The target is an arylsulfatase regulator (Fe-S oxidoreductase) from Gammaproteobacteria, possibly a single domain of it.

Target sequence: MLLDDEWCAFLAEHHFLVGLSLDGPPEIHNQYRVTKGGRPTHKLVMRALTLLQKHHVDYNVLVCVNRTSAQQPLQVYDFLVMLPISRTCVFQ

Starting binder: SRRRLVRRMLRLAGKLREYFGIDEYADDPDYAPLLAAWRRVRRVASDGDEDGPPSERELLRALRDFLNAAFEVFDDGISIHLRAQ

Folding the sequences together gives this model.
């Protein structure tokens, strides 16, 4: 993962805003959000979220509606409301 | 201080360059935007002699662009934004 403690400390110090693409629980998110090599990204994004919280970096959660998430809106909602209180969710 | 910011920017960007071995992809067109963004970080960091020192915002913008180019290739799903101030 590109983000580490040093990068996050820098981002917090200079007041960057981080956007995290997080579409819901792993089974929804990983259907469309994979790395260039085709690996699932849910764990990577959640690890980034933990680092951002640790370093008090401001972030927004960017949620994309897709065919799967449109069919399971309560599961997506329930997941998103469990995220840390300082989150901001932006639906696309 | 501005000089400390430049050192830290180059250190952080240099770590990413080395960690992912991006120099090994110098001839790969899929990595051209990432390499260009790295070169811009170096150019902005060294431009203080011609037009005076680069602003903090110019330095941070170059670093943002480099980091976003790296995320696009390696860690899709993360993006970096400068706040308006």
């Amino acid at each position: 993962m590109l983000l580490d403690d040093e990068w996050c400390a820098f981002l917090a110090e200079h007041h960057f805003l981080v956007g995290l693409s997080l579409d819901g629980p792993p089974e929804i998110h990983n259907q469309y959000r994979v790395t260039k090599g085709g690996r699932p990204t849910h764990k990577l994004v959640m690890r980034a979220l933990t680092l951002l919280q640790k370093h008090h970096v401001d972030y927004n959660v960017l949620v994309c509606v897709n065919r799967t998430s449109a069919q399971q809106p309560l599961q997506v909602y329930d997941f998103l409301v469990m995220l840390p209180i300082s989150r901001t969710c932006v639906f696309q | 201080s501005r000089r400390r910011l430049v050192r830290r920017m180059l250190r952080l960007a240099g770590k990413l360059r080395e960690y992912f071995g991006i120099d090994e992809y110098a001839d790969d067109p899929d990595y051209a935007p990432l390499l260009a963004a790295w070169r811009r970080v170096r150019r902005v960091a060294s431009d203080g002699d011609e037009d005076g020192p680069p602003s903090e915002r110019e330095l941070l913008r170059a670093l943002r662009d480099f980091l976003n180019a790296a995320f696009e290739v390696f860690d899709d799903g993360i993006s970096i934004h400068l706040r308006a101030q």

All structures and binding effects here were predicted by computation, and none was measured experimentally.

The first round made L67M in the binder's third helix, where leucine had rested against the target's W7. The modelled interaction was essentially unchanged, so the starting binder remained the working design. Methionine also reached W7, suggesting that either nonpolar side chain could serve.

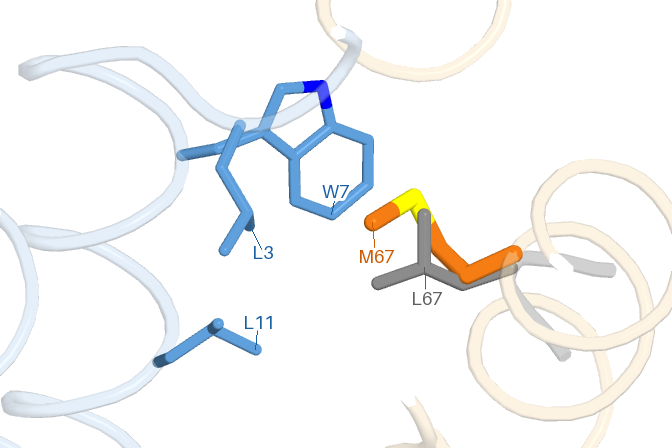
L67M near target L3, W7 and L11, with the old side chain gray, the new one orange and target residues blue. Only one of the repeated predictions is pictured each time, with dashes for its possible hydrogen bonds; a bond that most other predictions lack is treated as absent in the text.

Round 2 paired L12V, at a first-helix leucine touching the target's E6, W7 and F10, with A70V, at a third-helix alanine grazing target L2. The pair came out behind in the prediction and was dropped. V12 kept only W7, and V70 had no stable partner. Valine was probably too short at 12, though either mutation could have contributed.

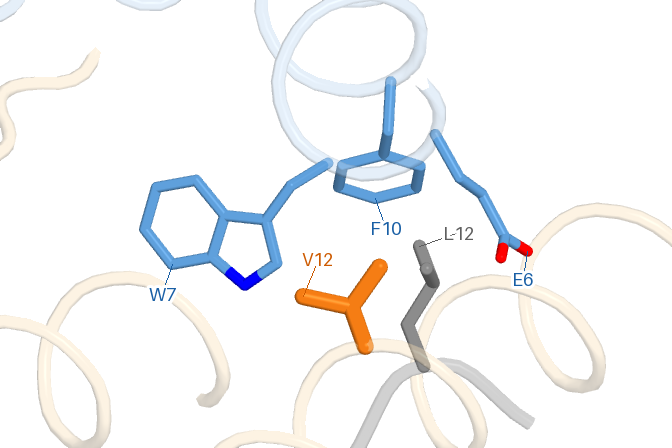
L12V beside target E6, W7 and F10.

R8K, in round 3, replaced a first-helix arginine that lay against the target's F10 and formed a salt bridge with its E13. The prediction hardly moved, and arginine stayed. Lysine, also long and positively charged, reproduced both contacts.

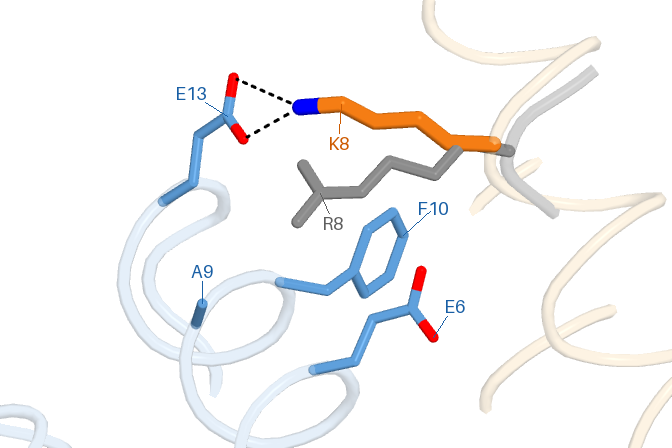
R8K with target E6, A9, F10 and E13.

Round 4 combined R11M and K15A in the first helix. Both original residues had formed salt bridges with the target's E6, and K15 also with its D4. The variant came out level in the prediction and was not adopted. Neither replacement held a contact, so those bridges seemed dispensable, although a new one between binder R4 and target E13 may have compensated.

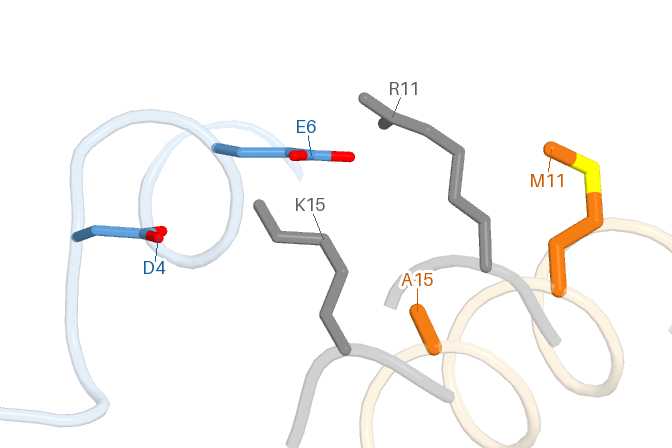
R11M and K15A opposite target D4 and E6.

In round 5, Y31D changed a second-helix tyrosine that brushed the target's K36, and R83Y a loop arginine that touched target H15 and paired with D58. Predicted binding was about the same, and neither was kept. The binder shifted, D31 had no steady partner, and Y83 lay against target L17 with a backbone hydrogen bond, perhaps offsetting the lost salt bridge.

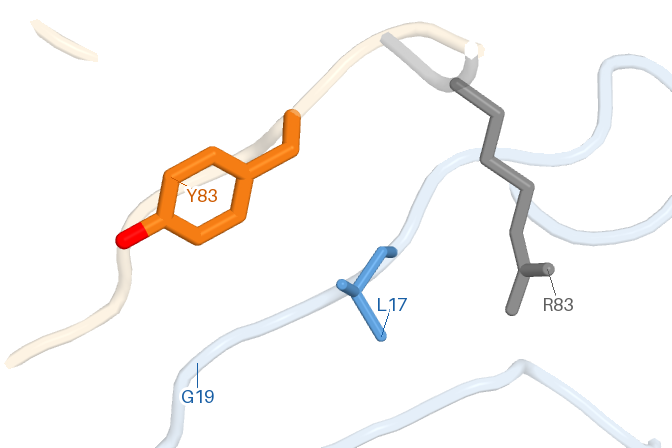
R83Y near target L17 and G19, with the old binder overlaid on the new pose.

Round 6 introduced L12R and I80R. The leucine had covered the target's E6, W7 and F10, and the isoleucine, on the binder's strand, its L11, F16 and V18. The modelled interaction became far weaker, and both were discarded. No reliable pose emerged to show contacts. Burying charge against these largely nonpolar patches was a likely cost, but the two effects could not be separated.

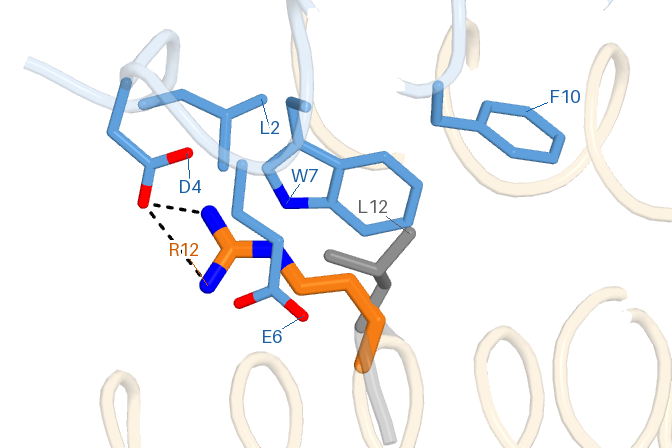
L12R among target L2, D4, E6, W7 and F10.

Round 7 made S79T and I80V on the strand, where S79 shared a backbone hydrogen bond with the target's G19 and I80 touched its L11, F16 and V18. This variant came out ahead in the prediction and became the working design. T79 kept the bond, V80 retained only L11, and binder Y19 gained a hydrogen bond to the backbone of target M1. Threonine's preference for strands may have steadied the pairing, though neither mutation was tested alone.

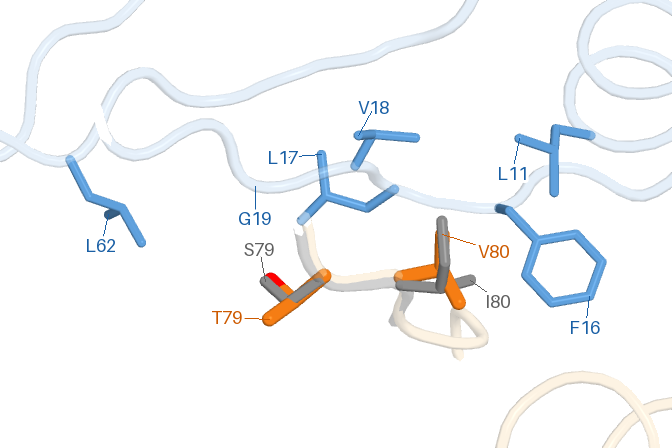
S79T and I80V facing target L11, F16, L17, V18, G19 and L62.

L60A, in round 8, shortened a third-helix leucine nestled against the target's F10, H14 and F16. The modelled interaction got weaker, so leucine was retained. Alanine reached none of the three, and new contacts from the first helix apparently could not make up for uncovering this aromatic patch.

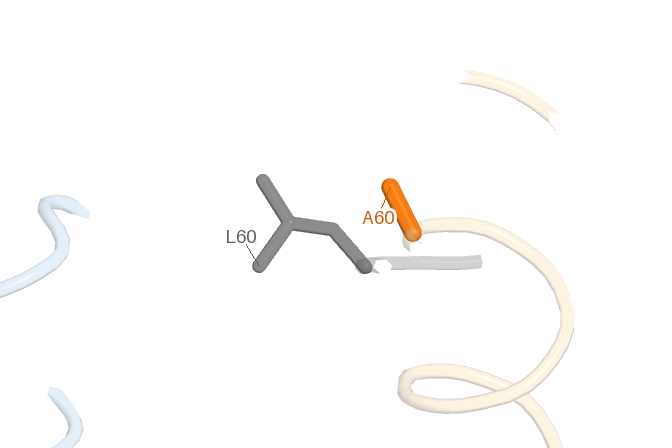
L60A with the old binder overlaid on the new pose and no target residue near enough to draw.

Round 9 joined I78V, at a strand residue touching the target's L3, L20 and L44, to L82R, at a loop residue on its F16. The prediction put the pair behind, and it was set aside. V78 held only L20, while R82 still met F16. Thinner packing at 78, a charge beside the aromatic ring, or both could have been responsible.

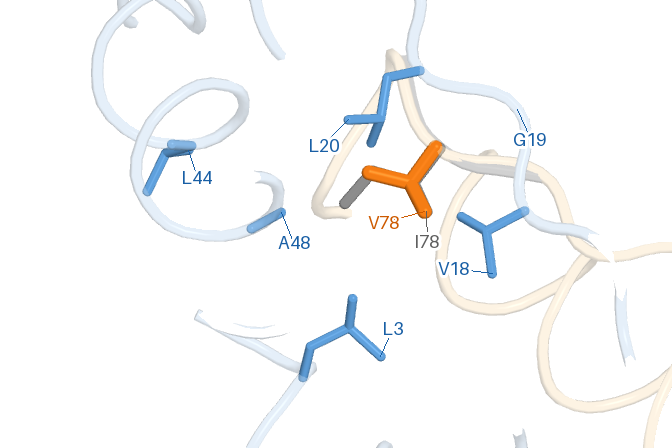
I78V amid target L3, V18, G19, L20, L44 and A48.

Round 10 revisited R8K, at the arginine on the target's F10 and E13, alongside R64D, at a third-helix arginine skimming its F16. The modelled interaction weakened, and neither was carried forward. K8 kept both contacts, and D64 pressed against F16. Since R8K alone had been neutral earlier, suspicion fell on aspartate, a poor helix former and an unfavorable partner for a nonpolar ring.

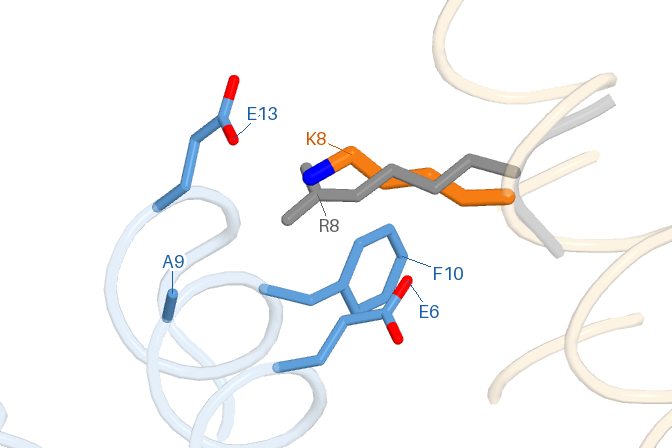
R8K alongside target E6, A9, F10 and E13.

In round 11, F20Y altered a first-helix residue resting on the target's L2, and F74W a third-helix residue just reaching its T35. The prediction showed no real difference, and the working design stood. Y20 added a hydrogen bond to the L2 backbone, but binder Y19 lost its bond to target M1, possibly an even trade. W74 only skimmed the target.

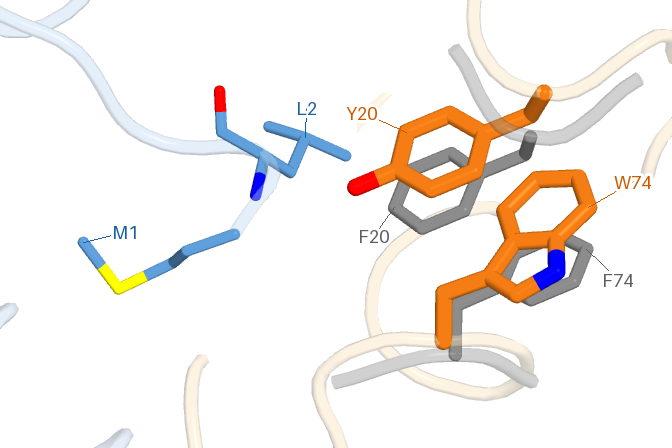
F20Y and F74W near target M1 and L2.

Round 12 tested L63F, at a third-helix leucine contacting the target's W7 and F10. It came out even in the prediction and was not kept. Phenylalanine touched F10 alone, and contacts elsewhere were both gained and lost, suggesting that the ring merely redistributed the packing.

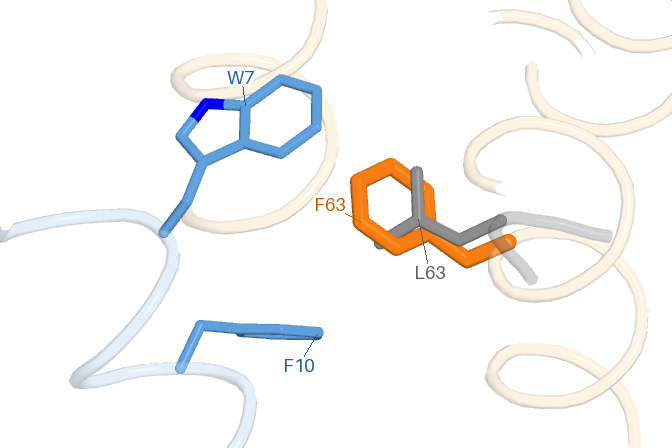
L63F next to target W7 and F10.

Round 13 combined Y19F, at the first-helix tyrosine bonded to the target's M1 backbone, with V73Q, at a third-helix valine grazing its K36. The modelled interaction held steady, and both were left out. F19 lacked the hydroxyl for that bond, while Q73 formed one with K36, so the changes may have cancelled.

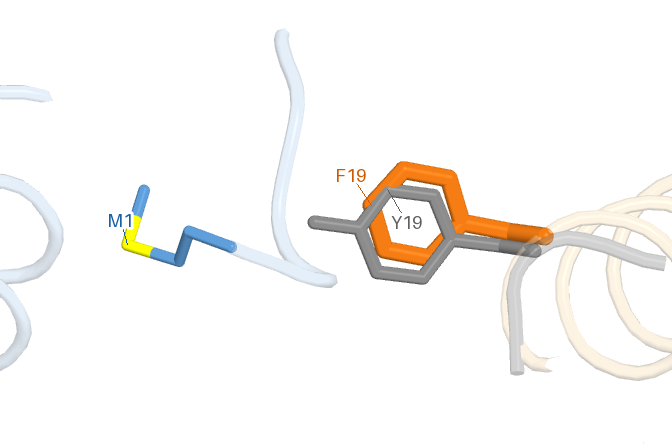
Y19F beside target M1.

R11I and L12M followed in round 14, replacing the arginine paired with the target's E6 and the leucine on its E6, W7 and F10. Predicted binding stayed much as it was, as did the working design. I11 lost the salt bridge, again suggesting it was optional. M12 kept all three contacts, consistent with a need for nonpolar reach there.

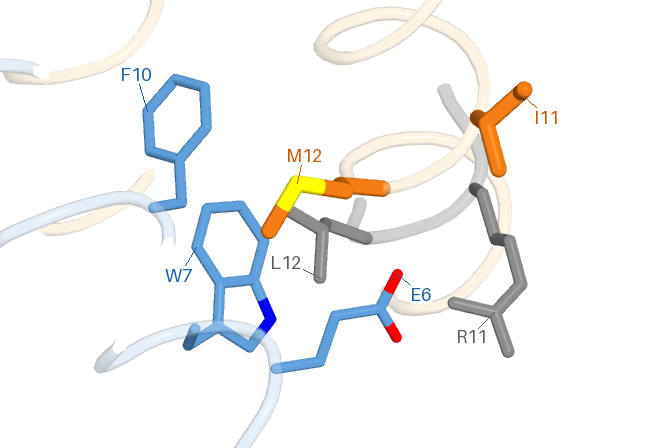
R11I and L12M facing target E6, W7 and F10.

Round 15 made G77P in the loop before the strand, where glycine had only a backbone hydrogen bond with the target's S21. The modelled interaction got stronger, and proline entered the working design. It preserved that bond and added packing against target R33, T41 and V45, while binder D75 moved toward target T35 and K36. The ring probably both filled empty space and stiffened the loop.

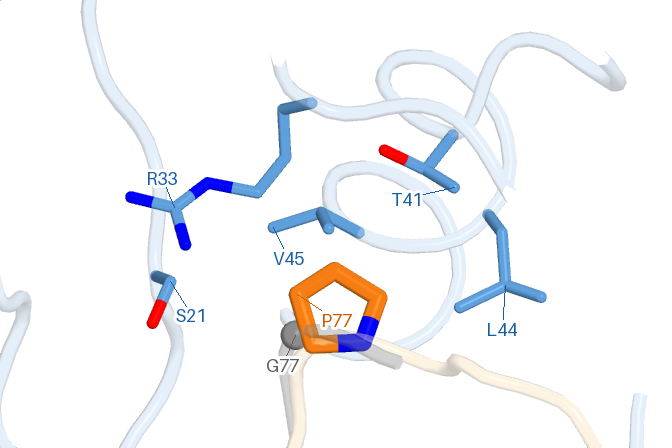
G77P among target S21, R33, T41, L44 and V45.

Round 16 tried L16F, at a first-helix leucine on the target's L2 and W7, with L67W, at the third-helix leucine on W7. The pair was neither ahead nor behind in the prediction and was not adopted. F16 of the binder kept both partners, and W67 spread across target W7, F10, L11 and F16. Binder L63 and F71 lost contacts, however, so the added bulk may just have displaced existing packing.

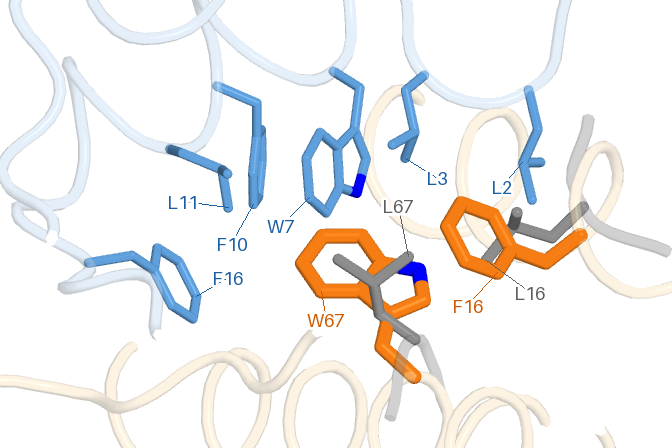
L16F and L67W against target L2, L3, W7, F10, L11 and F16.

In round 17, L16I changed that same leucine on the target's L2 and W7, and Y19R a tyrosine that by then packed against its M1 and L2 and bonded to the M1 backbone. The prediction placed this variant ahead, making it the working design. I16 kept both contacts, while R19 only brushed the target. These contacts did not explain the gain, though new hydrogen bonds from binder E72 to target K36 and binder D76 to target L2 may have helped.

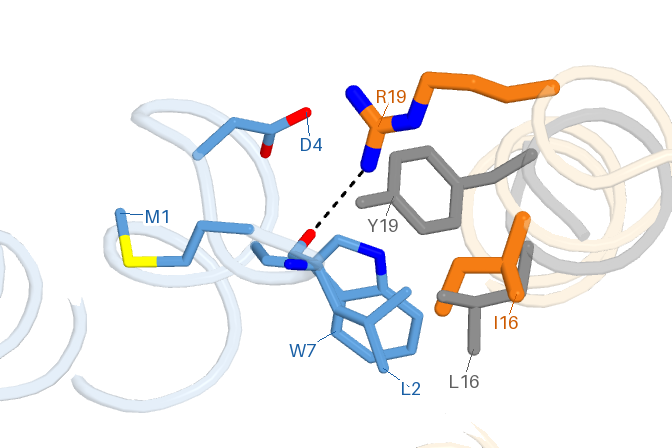
L16I and Y19R near target M1, L2, D4 and W7.

Round 18 made A70F, at the third-helix alanine that just reached the target's L2. The modelled interaction became weaker, so alanine stayed. Phenylalanine packed on L2, but binder F74 lost that contact, and binder E72 and D75 lost polar links to target K36. The ring probably crowded its neighbors, and the earlier variant containing A70V had also fallen behind.

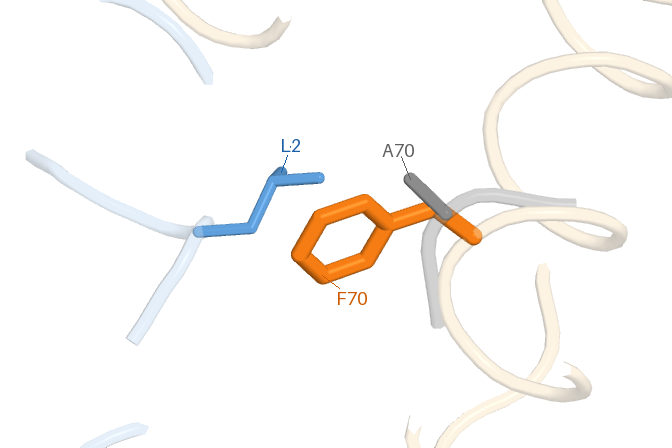
A70F beside target L2.

The best design carried L16I, Y19R, G77P, S79T and I80V, and came out far ahead of the start in the prediction, with a confidently modelled interface.

Final binder: SRRRLVRRMLRLAGKIRERFGIDEYADDPDYAPLLAAWRRVRRVASDGDEDGPPSERELLRALRDFLNAAFEVFDDPITVHLRAQ

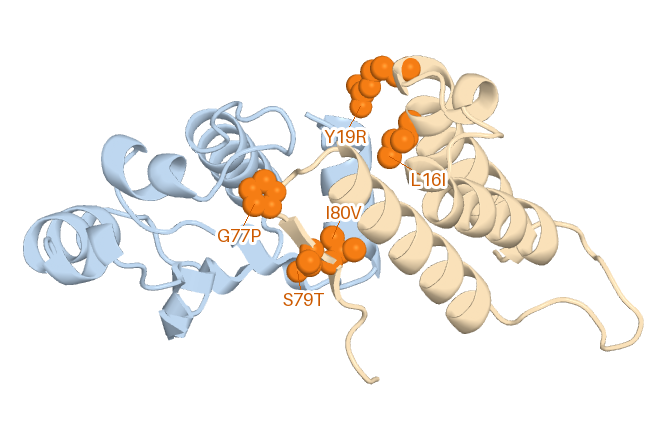
The final complex, with the target pale blue, the binder pale orange and side chains differing from the start as orange spheres.

For this target, the predictions favored nonpolar coverage of its L2, W7, F10 and F16. On the binder, that meant leucine at 60, leucine or methionine at 12 and 67, and hydrophobic residues at 16, 20, 63, 71 and 82. They also favored a strand paired by backbone hydrogen bonds with target L17, G19 and S21, led by proline at 77 and continuing with isoleucine, threonine and valine at 78 to 80. Arginine or lysine suited 8, whereas the salt bridges from 11, 15 and 83 appeared replaceable.

The predictions argued most directly against alanine at 60 and phenylalanine at 70. Paired mutations gave less certain warnings against shortening 12 or 78, placing arginine at 12, 80 or 82, and putting aspartate at 64. Larger aromatic side chains brought no predicted gain, even when they added contacts.